Mutations at a nanobody interface with gamma-glutamyl cyclotransferase

The starting design was a nanobody modelled with all three CDRs against a gamma-glutamyl cyclotransferase from Comamonadaceae.

Target sequence: MTAPSDLHVFVYGTLRRGEANDINRLRPAPRYLGQARICGVLYDLGPYPGLVLGGTDPVLGEVYAIVPELERQLDAIEAVAPVPSGEYARRHVELVLDGRPLRCLVYEIDPLRVRGRPRINAGDWLQRR

Starting nanobody: DVQLQESGGGSVQAGGSLTLSCTASGLGFPILVMGWYRQAPGKERELIATINMFGRPYYKDSVQGRFIITRDNTGDNTKSTVTLQMNRLKPEDTAVYYCNTIAGPLATQTWGQGTRVTVSS

Here is the predicted structure of the unmutated complex.
């Protein structure tokens, strides 16, 4: 008997604790695992950020364990499924949390949506200025 | 098992405004996303605007700045009304507009019957 399938998600913007779409307000509840950094560029879109993966600059986020039902809700809330809007896409990244590697779901913005938008140089949505 | 009630629409000259409304009842499940798609004759149905349970909107580029979606929920998000204010309408906006909801743990879609919008030049 396999354990229930836990998925891992990396959240860097409005899904973060205390932010507009705080993941902890959803049910079944996620389990917080810690903070991590991934390579990318974080852009300020006003009420929310966008992440473009790649490069060498760090982006700070929070890692959660989630069940498949919560994943479906996140996909709907981020408008990537069941009918995609085209603004965000599902991606997976490898990161290290407390010395262990994890493969995490992340929602990457379409690079065309960030054309001309300011970067968040700190790589941290909570330090945007 | 979301129940939808659509209203609004009609005919208007170019430059005018119309309002669409959609009320959804989730039967004990939260309504995660509501919005509108439209379908013009001979074209595929296209996403126009959505708004999630936290009030974050999305707009297709061609309507950004002209259309405004707003959402009014019960306190537990199991009943919601969304309104699409359509301003500075163009003949290209002529279509049947379908209310769409995504609700419940399986993120199930439900579609309205459609509301016709006609914009004459």
């Amino acid at each position: 008997m396999t354990a229930p399938s836990d998925l891992h998600v990396f959240v860097y913007g409005t899904l973060r604790r205390g932010e507009a779409n705080d993941i902890n307000r959803l049910r079944p509840a996620p389990r917080y695992l810690g903070q991590a950094r991934i390579c990318g560029v974080l852009y300020d879109l006003g009420p929310y950020p966008g992440l473009v993966l790649g490069g060498t600059d760090p982006v700070l986020g929070e890692v959660y364990a989630i069940v498949p039902e919560l994943e479906r809700q996140l996909d709907a809330i981020e408008a990537v499924a069941p009918v995609p809007s085209g603004e965000y896409a599902r991606r997976h990244v490898e990161l290290v949390l407390d010395g262990r590697p994890l493969r995490c779901l992340v929602y990457e913005i379409d690079p065309l949506r960030v054309r001309g938008r300011p970067r968040i140089n700190a790589g941290d949505w909570l330090q945007r200025r | 098992d979301v129940q939808l009630q659509e209203s609004g629409g009609g005919s208007v000259q170019a430059g005018g405004s119309l309002t669409l409304s959609c009320t959804a009842s989730g039967l004990g499940f939260p309504i995660l996303v509501m919005g509108w798609y439209r379908q013009a004759p001979g074209k595929e149905r296209e996403l126009i605007a959505t708004i999630n349970m936290f009030g974050r909107p999305y707009y297709k580029d061609s309507v950004q700045g002209r259309f405004i979606i707003t959402r009014d929920n019960t306190g537990d998000n199991t009943k919601s009304t969304v309104t699409l204010q359509m301003n500075r309408l163009k003949p290209e906006d002529t279509a049947v507009y379908y209310c769409n909801t995504i609700a419940g743990p399986l993120a199930t879609q439900t579609w309205g019957q459609g509301t016709r919008v006609t914009v004459s030049s």

Numbering runs sequentially along each chain and follows no antibody scheme. The site centred on a target helix, where the nanobody's Leu32 and Val33 (CDR1) met Gln73 and Ala76, and its Asn52, Met53 and Phe54 (CDR2) gathered around Ile77. From CDR3, Ile102 reached the target's Ala76 and Pro82, and Ala107 its Arg72. Arg56 and Tyr58 of CDR2 faced an acidic patch around the target's Glu87.

Every structure and binding effect described here was computed, and none was measured. All mutations were in the nanobody, and each variant was compared with its parent, the best design up to that point.

1. Phe54→Tyr changed a CDR2 ring that lay against the target's Asn21 and Ile77. Against the parent, it likely tied on predicted binding and was not kept. Tyrosine made the same contacts, suggesting that the hydroxyl was tolerated but added little. Nearby, the nanobody's Arg56 lost its salt bridge to the target's Glu87.

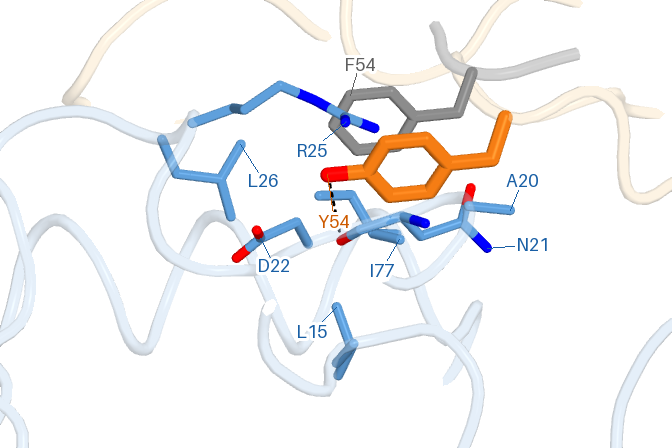
Phe54→Tyr beside Asn21, Arg25 and Ile77, with the old side chain in gray, the new one in orange and target residues in blue. The close-ups each come from a single predicted structure, whose polar contacts are dashed; a bond that most other predictions lack is treated as absent in the text.

2. Ile102→Phe replaced the CDR3 side chain resting on the target's Ala76 and Pro82. I read the prediction as a probable loss in affinity. The ring retained Pro82 but gave up Ala76, so a branched aliphatic group may fit better between helix and loop.

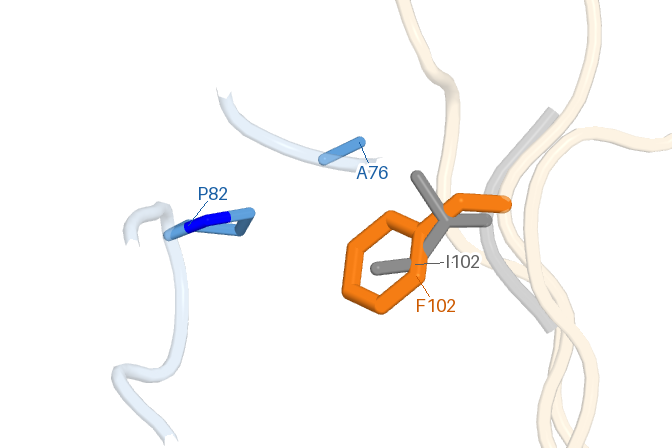
Ile102→Phe with the target's Ala76 and Pro82.

3. Asn52→Asp put a charge on a CDR2 residue that touched the target's Ile77. With this swap, the nanobody was predicted to be a far weaker binder. It could no longer be placed reliably on the target, perhaps because a carboxylate is costly to bury against a hydrophobic side chain.

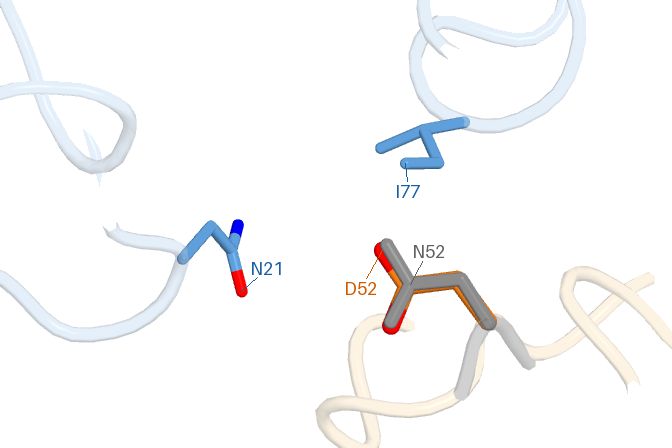
Asn52→Asp with the target's Asn21 and Ile77.

4. Val33→Leu/Arg56→Leu altered CDR1 and CDR2. The valine had sat on the target's Ala76, while the arginine lay against Tyr48 and Tyr88 and formed salt bridges with Glu78 and Glu87. Binding was expected to fall. Leu33 only grazed the target's Ala76 and Ala79, and Leu56 met both tyrosines and Glu87 with no charge to offer. The nanobody's Ala107 gained contact with the target's Gln73. Either the lost ion pairs or the looser CDR1 packing could explain the decline.

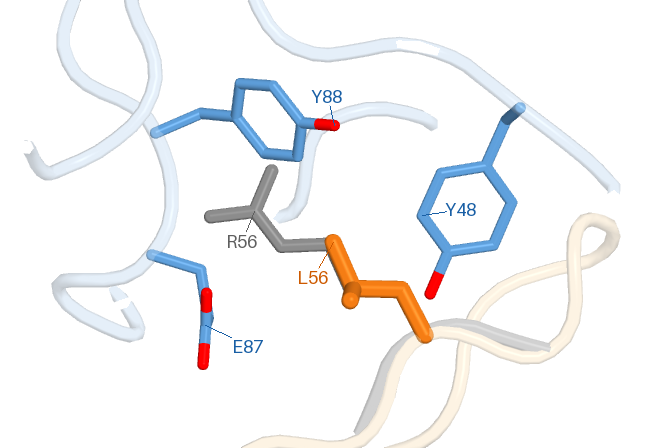
Arg56→Leu with the target's Tyr48, Glu87 and Tyr88, the parent laid onto the new pose.

5. Phe54→Gln exchanged the ring on the target's Asn21 and Ile77 for a flexible amide. Compared with the parent, it likely lost on modelled binding. No dependable pose emerged, but glutamine would plausibly cover Ile77 less well than either aromatic residue.

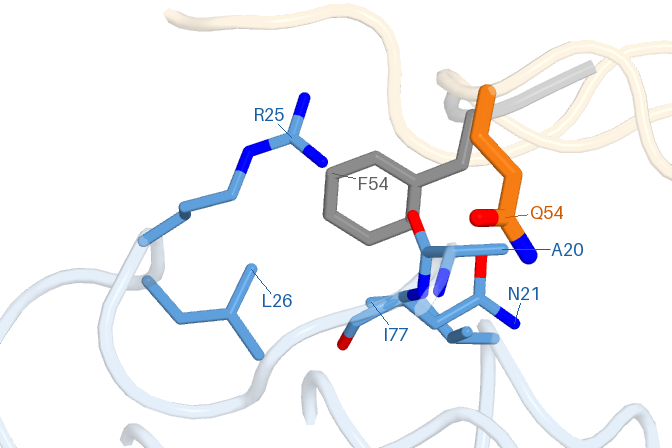
Phe54→Gln, laid onto the parent's pose, with the target's Asn21, Arg25 and Ile77.

6. Gly104→Ser added a side chain where CDR3 just brushed the target's Gln73. My read of the calculation was a probable large loss in affinity. The binding mode became uncertain, which so light a contact does not explain. The loop may need a backbone conformation that favors glycine.

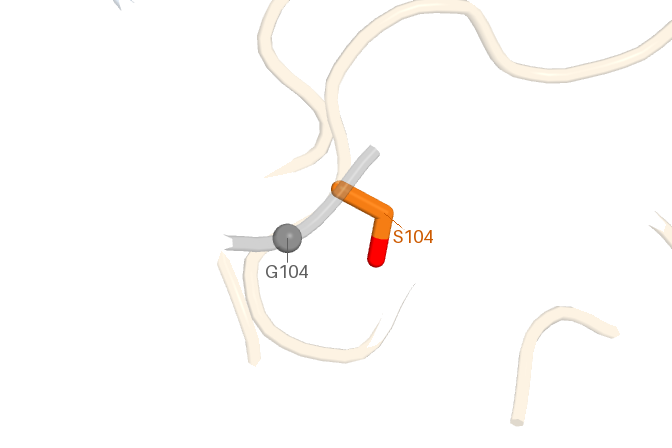
Gly104→Ser, with no target residue near enough to draw.

7. Tyr58→Glu replaced the CDR2 ring lying on the target's loop residues Ser85 and Glu87. The nanobody ended up a much weaker binder in the prediction. It had no convincing placement, and I suspect repulsion between the new carboxylate and Glu87.

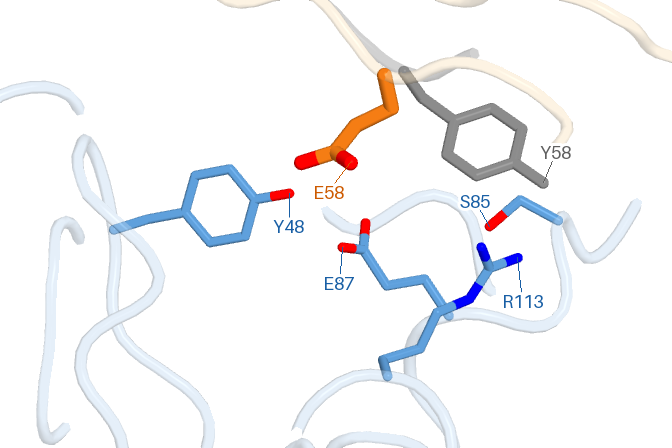
Tyr58→Glu, laid onto the parent's pose, with the target's Tyr48, Ser85 and Glu87.

8. Leu106→Asn/Gln109→Glu changed two CDR3 residues, the first skimming the target's Arg72 and the second its Pro82 and Val83. The model expected binding to rise, and this variant became the parent. Asn106 formed a hydrogen bond to Arg72, while Glu109 kept only a glancing contact with Pro82. An amide oxygen suits arginine, but this comparison could not divide the credit.

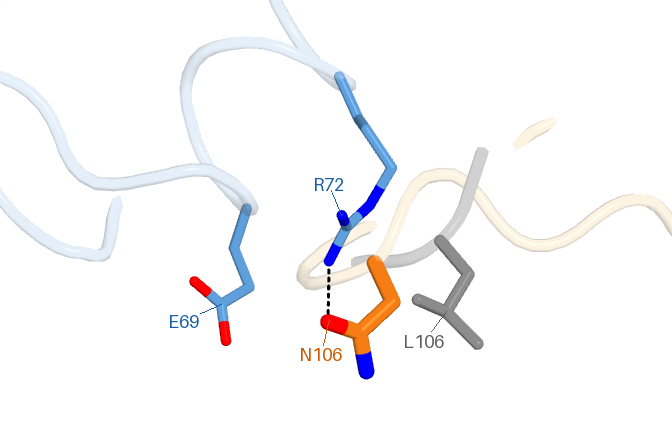
Leu106→Asn with the target's Glu69 and Arg72.

9. Phe54→Val/Arg56→Thr shortened two CDR2 side chains. In this parent, the ring covered the target's Asn21 and Ile77, and the arginine met Tyr48 and Tyr88 while pairing with Glu78. The variant likely lost heavily on predicted binding. Its pose was unresolved, and removing the ring, the charge or both could have been responsible.

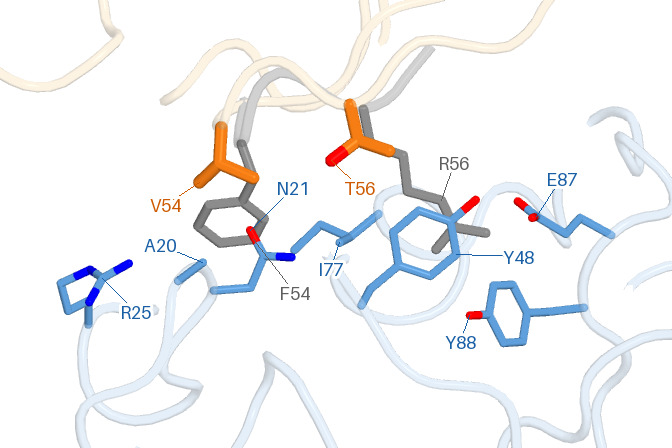
Phe54→Val/Arg56→Thr with the target's Asn21, Tyr48, Ile77, Glu87 and Tyr88.

10. Arg56→Lys changed the shape of the cation that touched the target's Tyr48, Tyr88 and Glu78. I took the computed result as a probable gain in affinity, and lysine was carried forward. It stayed against Tyr48, left Tyr88 and moved its salt bridge to Glu87. The compact ammonium group may pair more comfortably in this patch than a broad guanidinium.

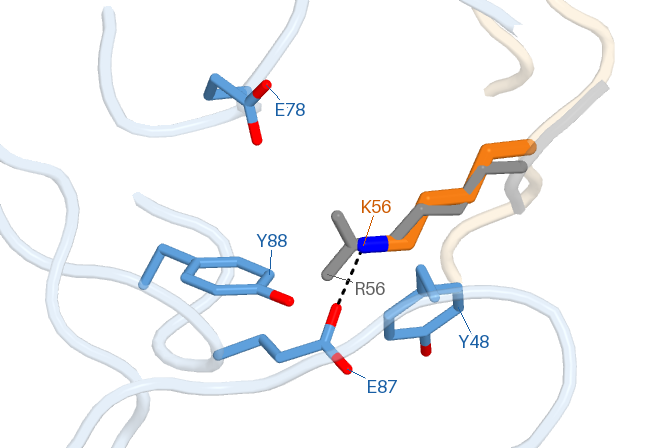
Arg56→Lys with the target's Tyr48, Glu78, Glu87 and Tyr88.

11. Asn52→Leu/Pro105→Asp replaced an asparagine that now both touched the target's Ile77 and hydrogen-bonded to its backbone, along with a CDR3 proline that grazed Glu69 and Gln73. These swaps gave a far weaker predicted binder, with no trustworthy pose. Leucine's side chain cannot make that hydrogen bond, and aspartate might repel Glu69 or loosen the loop, but the effects were not separated.

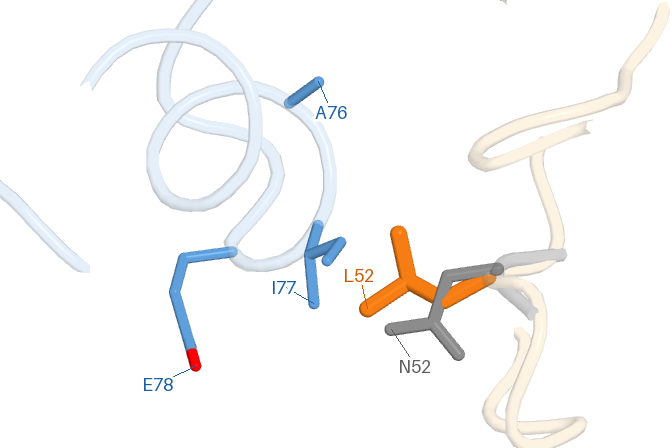
Asn52→Leu, laid onto the parent's pose, with the target's Ala76, Ile77 and Glu78.

12. Glu109→Gln restored the original amide at a position in slight contact with the target's Pro82. Binding was expected to fall, so glutamate stayed. Glutamine brushed Pro82 in the same way, leaving the contacts uninformative. This single reversion suggested that Glu109 helped in its own right, possibly through longer-range electrostatics.

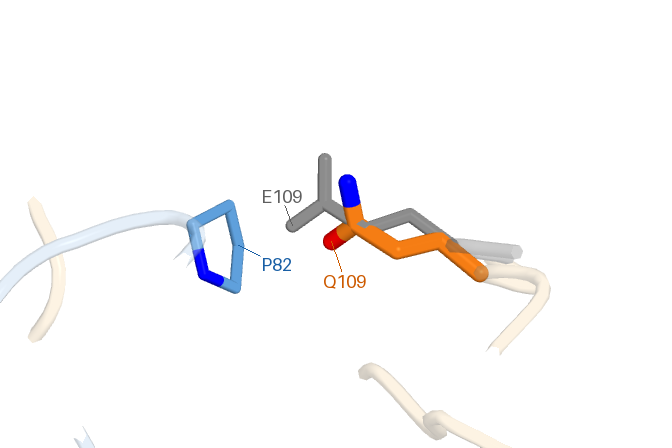
Glu109→Gln with the target's Pro82.

13. Phe29→Val/Lys56→Arg changed a CDR1 residue with no persistent target contact and the lysine that engaged the target's Tyr48 and Glu87. Against the parent, it likely lost on computed binding. Val29 found no lasting partner either, while arginine returned to Tyr48, Tyr88 and the Glu78 salt bridge. This agreed with the earlier preference for lysine, though Val29 might also have disturbed CDR1.

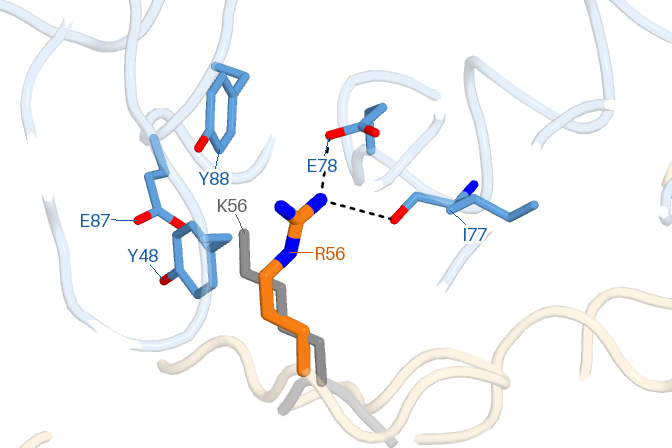
Lys56→Arg with the target's Tyr48, Glu78, Glu87 and Tyr88.

14. Phe54→Leu/Gly104→Thr replaced the ring on the target's Asn21 and Ile77 and the glycine beside its Gln73. My reading was a probable steep drop in predicted affinity. No reliable pose was found. Losing either the ring or the glycine had already been unfavorable alone, so both may have contributed.

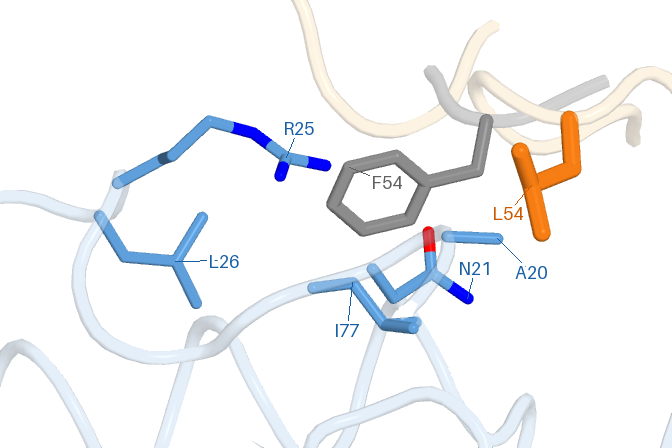
Phe54→Leu with the target's Asn21, Arg25, Leu26 and Ile77.

15. Tyr58→Gln/Pro105→Tyr changed the CDR2 ring now resting on the target's Ser85 and the CDR3 proline skirting its Glu69 and Gln73. With both in place, the nanobody was modelled as a stronger binder, and both were kept. Gln58 lay against the target's Ala79 and Ser85 and hydrogen-bonded to Ser85 and Glu87. Tyr105 reached the target's Arg27 and Pro28, while a backbone hydrogen bond linked it to Gln73. A neutral donor beside Glu87 and a ring against that loop could each have helped, but neither was tested alone.

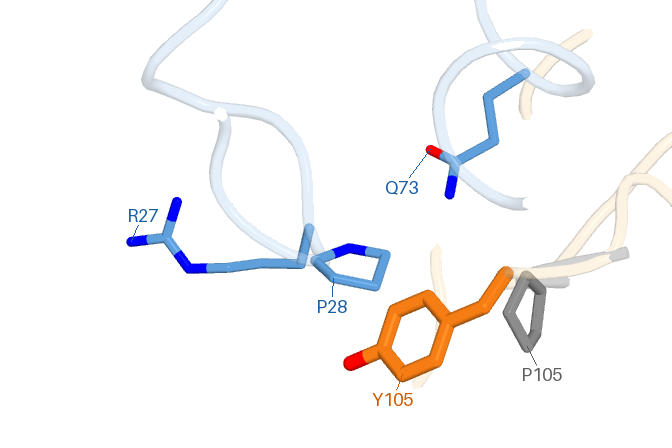
Pro105→Tyr with the target's Arg27, Pro28 and Gln73.

The best design overall was variant 15, carrying Arg56→Lys/Tyr58→Gln/Pro105→Tyr/Leu106→Asn/Gln109→Glu. It was predicted to bind far better than the starting design, with a confidently modelled interface.

Final nanobody: DVQLQESGGGSVQAGGSLTLSCTASGLGFPILVMGWYRQAPGKERELIATINMFGKPQYKDSVQGRFIITRDNTGDNTKSTVTLQMNRLKPEDTAVYYCNTIAGYNATETWGQGTRVTVSS

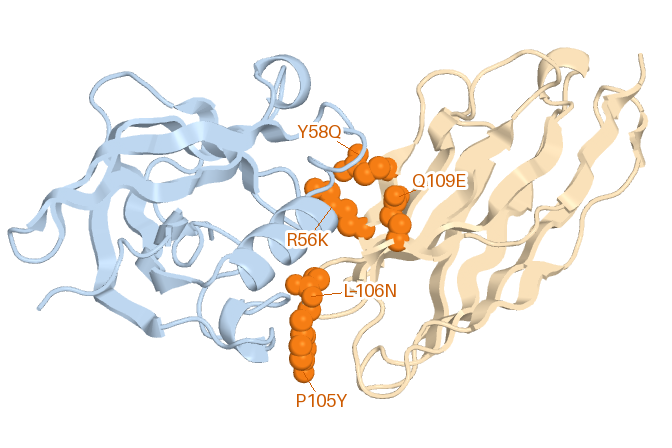
The final complex, with the target in pale blue, the nanobody in pale orange and side chains that differ from the start as orange spheres.

For this target, the predictions favored close packing around the helix bearing Ala76 and Ile77. On the nanobody, that meant an aromatic ring at 54, a neutral hydrogen-bonding asparagine at 52 and isoleucine over phenylalanine at 102. Leu32, Val33, Met53 and Ala107 completed the cover of the helix, while framework residues Tyr37 and Leu47 met the target's Val83.

Facing the target's Glu87, the predictions preferred a positive charge at 56, with lysine ahead of arginine. A neutral amide at 58 and tyrosine at 105 were favored as a pair, as were asparagine at 106 and glutamate at 109, the glutamate also having support of its own. They argued against acids at 52 or 58, nonaromatic residues at 54, uncharged residues at 56 and replacing Gly104, although the evidence on removing the charge at 56 came only from paired mutations.